Nanobody design against a RelE/ParE family toxin

A lysine on one helix of the target meets the starting nanobody's CDR3 loop through packing, a hydrogen bond and a salt bridge. That target is a type II toxin-antitoxin system RelE/ParE family toxin from Gammaproteobacteria. All structures and binding changes here come from computer prediction, with nothing measured in the lab.

Toxin sequence: MAPNQYKIVASPVFKRSLQRLRAFLSEQFGEKVAHSVSENIKLKITEQLTQNPFSGTISERLFQLGLTEYRQLLIDEHNLVFYVVRNAVRNAVINANSSADSPKDTDNEQEVQLLLVMDSRQSIQKLLFELNLLM

Starting nanobody (VHH): QVQLQESGGGLVQAGGSLRLSCAASGTISSFLAMGWYRQAPGKEREFVAAIINGGRTIYADSVKGRFTISRDNAKNTVYLQMNSLKPEDTAVYYCAVKRFDDDSDDFLDYWGQGTQVTVSS

In silico complex, binder last:
């Protein structure tokens, strides 16, 4: 396990997919269930990816779409989180003006960029189409 | 906003012990994790220990068996008991909190100002 710090960054697509998942769960099972599932997803992301972002497997689904470095993490048997580990040099410059997160003077900081969350039984192509990311 | 204040650092001989404290103010009842990182001069900041919401603890391999993280929920305070200290433990130790902001859907990190730990040989 690499003893490194990894910032977790939610992409706009991840945020939309989380909102979509939460809305679906609320409609089907009520707000209490939707809240509980959403909270557990956030906790598992934090627990498993902050310390070892490579613990997720390379995503075959995204590999077949040409995205060869993306990984996936299965949470609670049904929730897939797709992410990538990226160099944070450009983001560190932008974030240097933020008082809440002060990156150190290094060129090699990495971050976990969350791409998407979905039910593992759904088609990723259909979901990307519904989010207007694939024709 | 969350504000973090570390204390308990200092100078100690090898083999000694220190206990670091991190008092948190503000709204932390919905945190994802609280923990400690350290940075020695010229090195990257590294993970030391964390406690996840729900009580599970995680340690870096370099400190397992020597360091213990704990939390006092009533005081919103996290502690790092450091035993069997070595010169390579010399660093500035930072308290950190991770939380999720429901308004922005962002994962947010908050950092303390750090406390110096120096272990002499």
């Amino acid at each position: 396990m690499a003893p490194n710090q990894y910032k977790i960054v939610a992409s706009p697509v991840f945020k939309r997919s989380l909102q979509r998942l939460r809305a679906f769960l609320s409609e089907q099972f009520g707000e209490k269930v939707a809240h509980s599932v959403s909270e557990n997803i956030k906790l598992k992301i934090t627990e498993q990816l902050t310390q070892n972002p490579f613990s997720g497997t390379i995503s075959e689904r995204l590999f077949q779409l040409g995205l060869t470095e993306y990984r996936q993490l299965l949470i609670d048997e049904h929730n897939l989180v797709f992410y990538v580990v990226r160099n944070a040099v450009r983001n560190a410059v932008i974030n240097a003006n933020s008082s809440a997160d002060s990156p150190k003077d290094t060129d090699n900081e990495q971050e976990v960029q969350l791409l998407l969350v979905m039910d593992s039984r759904q088609s990723i192509q259909k979901l990307l189409f519904e989010l207007n990311l694939l024709m | 906003q969350v504000q973090l204040q570390e204390s308990g650092g200092g100078l100690v001989q090898a083999g000694g012990s220190l206990r670091l404290s991190c008092a948190a103010s503000g709204t932390i009842s919905s945190f994802l994790a609280m923990g400690w990182y350290r940075q020695a001069p010229g090195k990257e900041r590294e993970f030391v220990a964390a406690i996840i919401n729900g009580g599970r603890t995680i340690y870096a391999d370099s400190v397992k068996g020597r360091f213990t993280i704990s939390r006092d929920n009533a005081k919103n305070t996290v502690y790092l008991q450091m035993n069997s200290l070595k010169p390579e433990d010399t660093a500035v130790y930072y308290c950190a909190v991770k939380r999720f902001d429901d308004d922005s859907d962002d994962f947010l990190d908050y950092w303390g100002q750090g406390t110096q730990v120096t272990v002499s040989s």

Numbering runs sequentially along each chain, without an antibody numbering scheme. The lysine is Lys15, and the site also includes the helix running through Lys42, Thr46 and Glu47, and strands bearing Ile8 and Leu114. Each step mutates the incumbent, the best nanobody so far, and is compared with it.

Step 1 puts proline in place of Ile52 and leucine in place of Asp106, and predicted binding is much weaker. In the incumbent, Ile52 of CDR2 rests against the toxin's Glu47, and Asp106 of CDR3 forms a salt bridge with its Lys15. Leucine cannot pair with a charge and proline constrains the backbone, so either could explain why no reliable complex emerges.

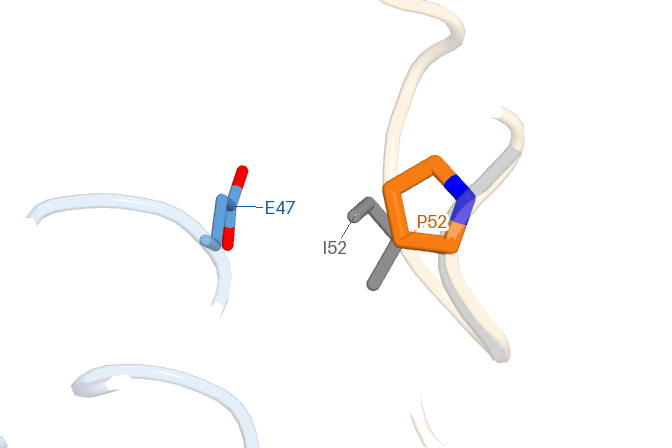
Proline in place of Ile52, overlaid on the incumbent's pose near Glu47, with the old side chain gray, the new one orange and toxin residues blue. Here and below, any dashes link polar atoms that lie close in one sampled model; the description keeps to bonds found in a majority of the models.

Step 2, with isoleucine in place of Leu32 and tyrosine in place of Phe100, ranks far lower. Leu32 in CDR1 lies against the toxin's Lys42, Leu43 and Thr46, while Phe100 in CDR3 also leans on Lys42. Shifting a branch point and adding a hydroxyl are modest changes, yet the variant has no dependable placement.

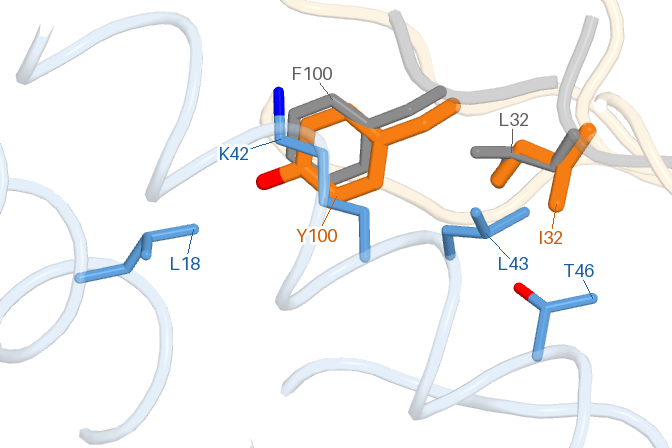
Isoleucine in place of Leu32 and tyrosine in place of Phe100, with the toxin's Leu18, Lys42, Leu43 and Thr46.

Step 3 pairs tyrosine in place of Phe100 with glutamate in place of Ser104, and comes out behind in the prediction. The ring still meets the toxin's Lys42 and the backbone hydrogen bond from position 104 to its Lys15 survives, so the contacts leave the drop unexplained. Since Tyr100 permits docking here, Ile32 is the likelier problem in step 2.

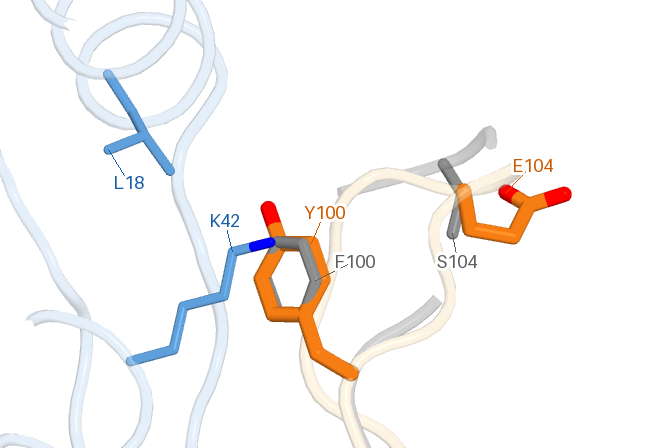
Tyrosine in place of Phe100 and glutamate in place of Ser104, with the toxin's Leu18 and Lys42.

In step 4, alanine in place of Leu32 and valine in place of Ile58 are predicted to diminish binding sharply. The pose becomes uncertain. Ile58 in CDR2 only grazes the toxin's Glu47 and Gln51, whereas alanine removes most of a side chain that packs on the helix, probably the greater loss.

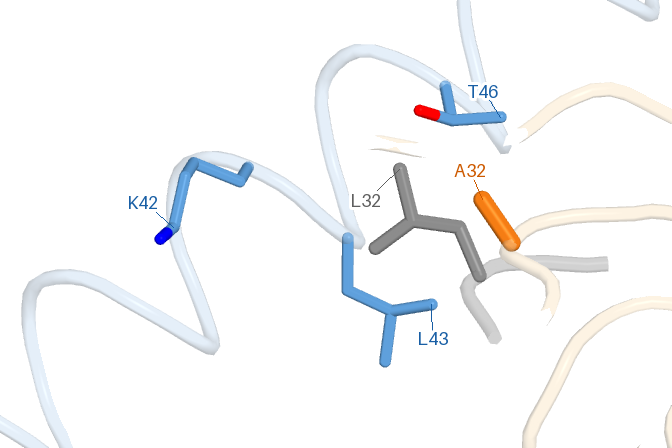
Alanine in place of Leu32, beside the toxin's Lys42, Leu43 and Thr46.

Step 5 brings glycine in place of Ser104 and glutamate in place of Asp109, both in CDR3, and falls far behind in the prediction. Ser104 bonds to the toxin's Lys15 through the backbone, and Asp109 just brushes its Lys7. These contacts do not explain the failure to settle on a pose, though glycine may loosen the loop.

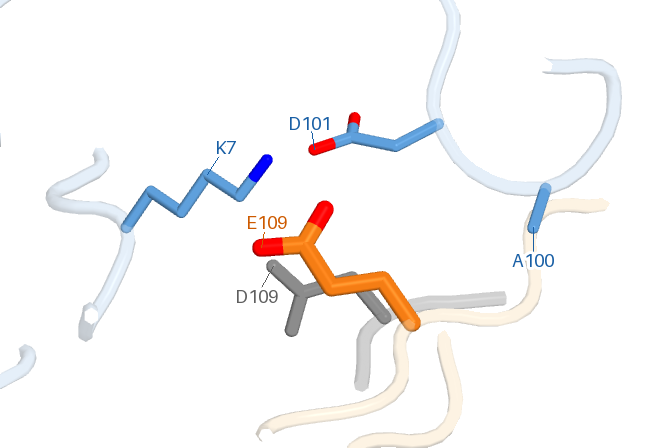
Glutamate in place of Asp109, overlaid on the incumbent's pose with the toxin's Lys7, Ala100 and Asp101.

With phenylalanine in place of Leu32 and tyrosine in place of Ile52, step 6 ranks much lower. Both original side chains sit against the toxin helix carrying Lys42 and Glu47. Aromatic rings may be too bulky there, and no trustworthy arrangement is found.

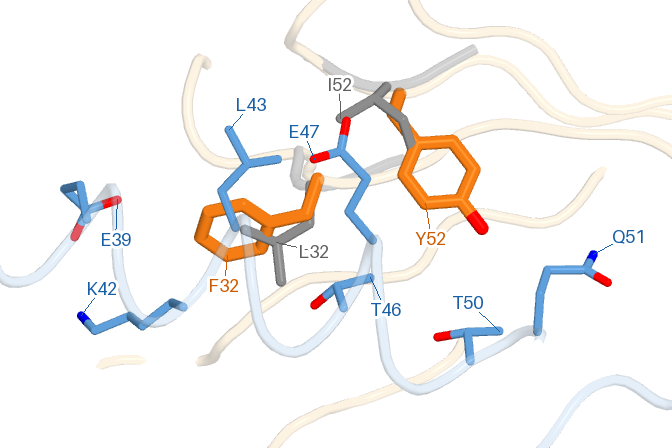
Phenylalanine in place of Leu32 and tyrosine in place of Ile52, along the toxin's surface from Glu39 to Gln51.

Step 7 has valine in place of Ile58 and arginine in place of Ser104, and predicted binding is weaker. Valine loses the faint touch on the toxin, while arginine keeps the backbone bond but brings positive charge near the toxin's Lys15. New contacts from the nanobody's Asp105 and Asp106 to the toxin's Arg22 and Ala10, respectively, do not compensate. Val58 still allows docking, which points to Ala32 in step 4.

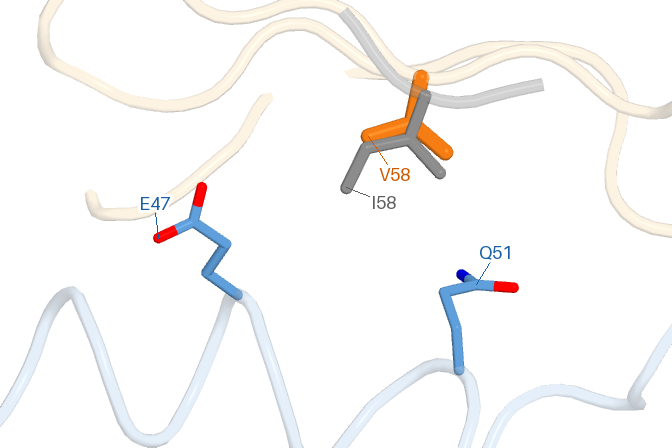
Valine in place of Ile58, near the toxin's Glu47 and Gln51.

Step 8, glutamine in place of Ser104 and tyrosine in place of Phe107, ranks lower. Glutamine retains the backbone bond. Tyrosine keeps phenylalanine's packing on the toxin's Ile8, Ile45 and Leu114 and adds a hydrogen bond to the backbone of its Lys42, while the nanobody's Asp106 gains contact with toxin Ala10. Burying a hydroxyl among hydrophobic residues may cost more than the bond returns, but glutamine could equally be responsible.

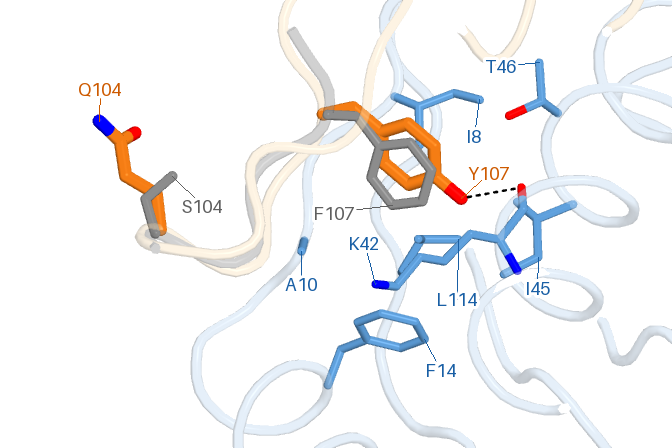
Tyrosine in place of Phe107 and glutamine in place of Ser104, with toxin residues including Ile8, Lys42, Ile45 and Leu114.

For step 9, arginine in place of Leu32 and lysine in place of Arg56 make predicted binding far weaker. No convincing pose remains. Arginine puts a positive charge where leucine packs on the toxin's Lys42, and lysine may not reproduce the packing and salt bridge that Arg56 of CDR2 makes with its Glu47.

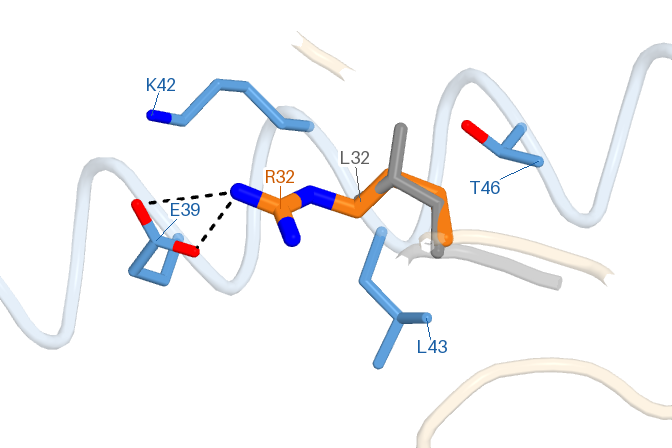
Arginine in place of Leu32, with the toxin's Glu39, Lys42, Leu43 and Thr46.

Step 10 puts arginine in place of Lys98 and serine in place of Arg99, both in CDR3, and comes out ahead in the prediction. Where lysine rests on the toxin's Thr50, arginine hydrogen-bonds to the backbone of its Tyr6 and packs on its Ile8. The nanobody's Asp105 also gains a salt bridge to toxin Arg22. Arginine's longer reach and flat hydrogen-bonding tip plausibly help, although position 99, with no lasting contact before or after, could act indirectly. Both mutations join the incumbent.

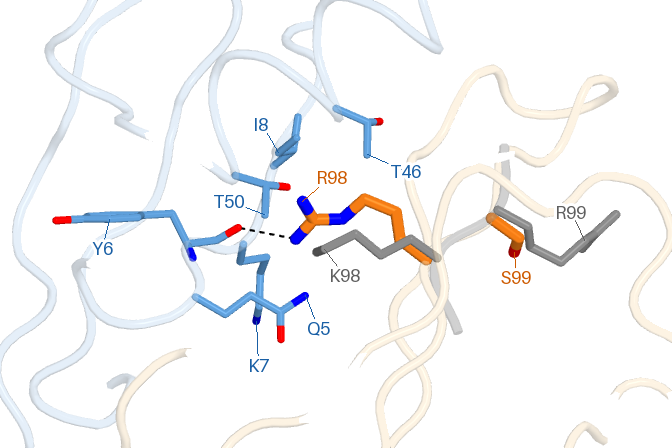
Arginine in place of Lys98 and serine in place of Arg99, with the toxin's Gln5 to Ile8, Thr46 and Thr50.

In step 11, leucine in place of Asp105 and tyrosine in place of Asp109 are predicted to diminish binding. Leucine packs on the toxin's Lys15 and Gln19 but gives up aspartate's hydrogen bond to Gln19 and salt bridge to Arg22. Tyrosine, replacing a glancing contact, lies against the toxin's Lys7 and bonds to its Ile8 backbone. The nanobody's Ile58 loses its packing, so the gains may come at the cost of fit elsewhere.

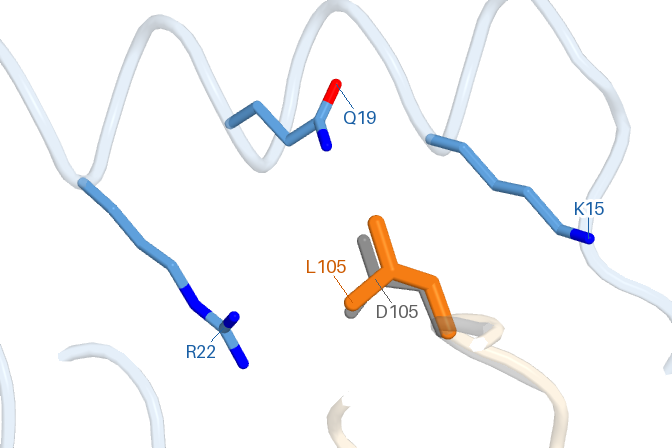
Leucine in place of Asp105, facing the toxin's Lys15, Gln19 and Arg22.

Step 12 takes glutamate in place of Arg98 and lysine in place of Ser104, and ranks far lower. The complex cannot be placed with confidence. Glutamate cannot donate arginine's hydrogen bond to the toxin's Tyr6 backbone, and lysine adds like charge near its Lys15, so either may contribute.

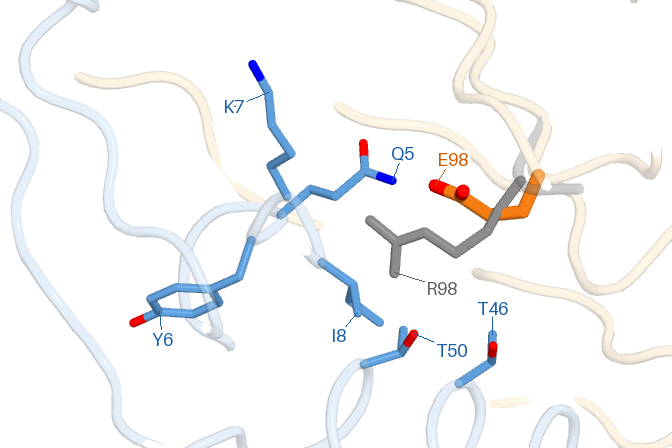
Glutamate in place of Arg98, overlaid on the incumbent's pose with the toxin's Gln5 to Ile8, Thr46 and Thr50.

Step 13, with phenylalanine in place of Ile58 and glycine in place of Asp106, lands far behind in the prediction. Phenylalanine packs on the toxin's Glu47 and Gln51, as isoleucine does in this incumbent. Glycine forfeits the salt bridge to toxin Lys15, and the nanobody's Asp105 loses its bridge to toxin Arg22. Losing these charge pairs is a plausible cause.

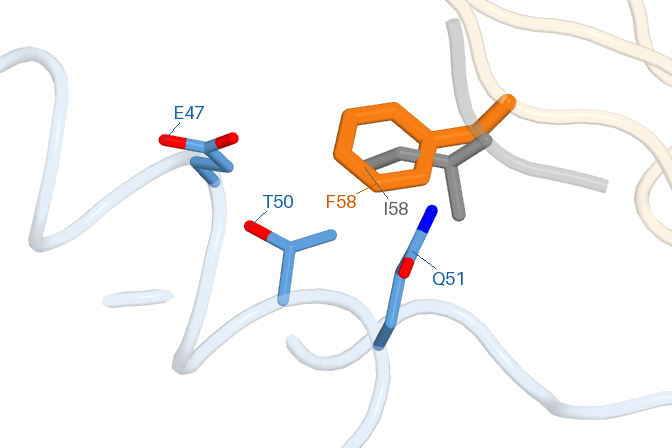
Phenylalanine in place of Ile58, with the toxin's Glu47, Thr50 and Gln51.

Predicted binding in step 14, with tryptophan in place of Leu32 and asparagine in place of Ile58, is much weaker. Asparagine trades packing for a hydrogen bond to the toxin's Gln51, and tryptophan keeps none of leucine's hold on the helix. The nanobody's framework picks up contacts with toxin Lys104 and Asp107, outside the usual site, suggesting a shifted pose.

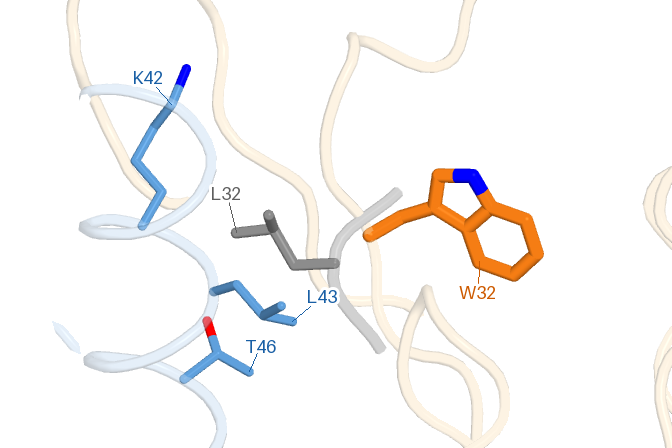
Tryptophan in place of Leu32, with the toxin's Lys42, Leu43 and Thr46.

Step 15 combines glutamate in place of Ser104 with valine in place of Phe107, and ranks much lower. No clear binding mode results. Glu104 allows docking in step 3, so suspicion falls on valine, probably too short to cover the toxin's Ile8, Ile45 and Leu114.

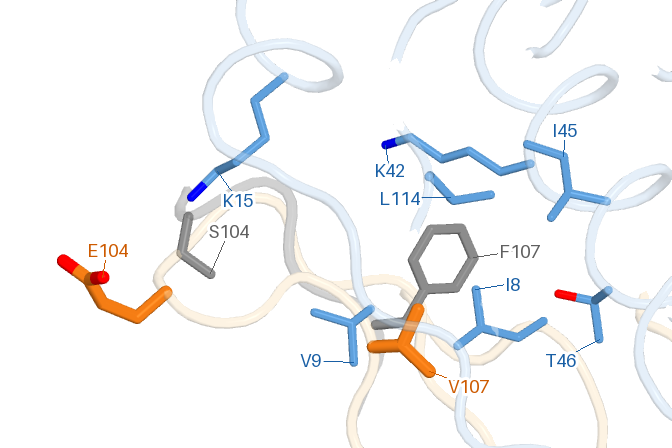
Valine in place of Phe107 and glutamate in place of Ser104, with toxin residues including Ile8, Lys15, Ile45 and Leu114.

In step 16, threonine in place of Ala50 and methionine in place of Asp105 are predicted to boost binding. Position 50 in CDR2 makes no steady contact either way. Methionine gives up the polar bonds to the toxin's Gln19 and Arg22 but packs on its Lys15, Leu18 and Gln19. Leucine in step 11 does not reach Leu18, so a longer, flexible side chain may fit better, though the accompanying mutations differ. The nanobody's Ile58 and Trp111 lose their packing. Both mutations are kept.

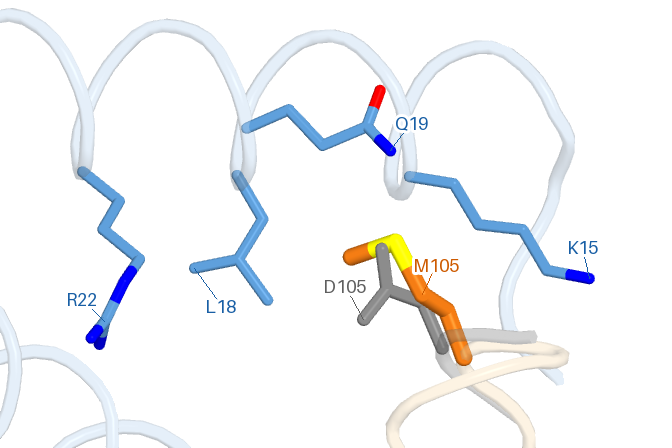
Methionine in place of Asp105, with the toxin's Lys15, Leu18, Gln19 and Arg22.

The best design overall carries Thr50, Arg98, Ser99 and Met105. It ranks far higher than the start, with a confidently predicted interface.

Final nanobody: QVQLQESGGGLVQAGGSLRLSCAASGTISSFLAMGWYRQAPGKEREFVATIINGGRTIYADSVKGRFTISRDNAKNTVYLQMNSLKPEDTAVYYCAVRSFDDDSMDFLDYWGQGTQVTVSS

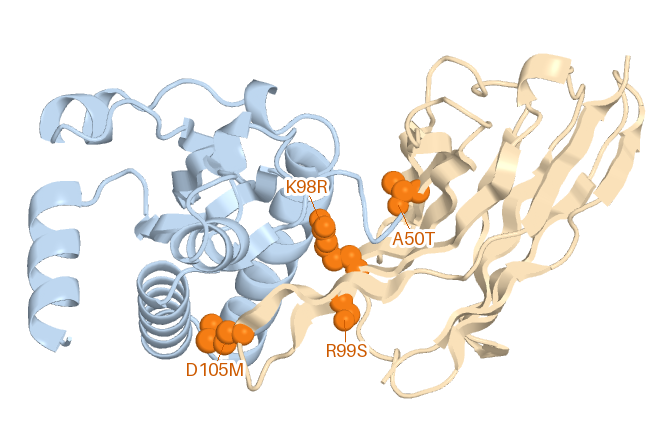
The whole final complex, with the toxin pale blue, the nanobody pale orange and side chains that differ from the start as orange spheres.

The predictions favor a hydrophobic core ringed by polar contacts, though paired mutations make each position's role an inference. The nanobody's Phe107 covers the toxin's Ile8, Ile45 and Leu114, and its Leu32, Ile52 and Phe100 line the helix from Lys42 to Glu47, with framework Tyr37 and Phe47 meeting toxin Gln51. Arginine suits position 98, reaching the toxin's Tyr6 backbone, and methionine suits 105, reaching its Leu18. The nanobody's Arg56, Asp102 and Asp106 supply opposite charges for the toxin's Glu47, Lys42 and Lys15, respectively.

The predictions argue against replacing the nanobody's Leu32, shrinking Phe107, removing the acid at 106 or reversing the charge at 98. Ser104 also looks best left alone, since every variant that changes it ranks lower, even with the backbone bond intact.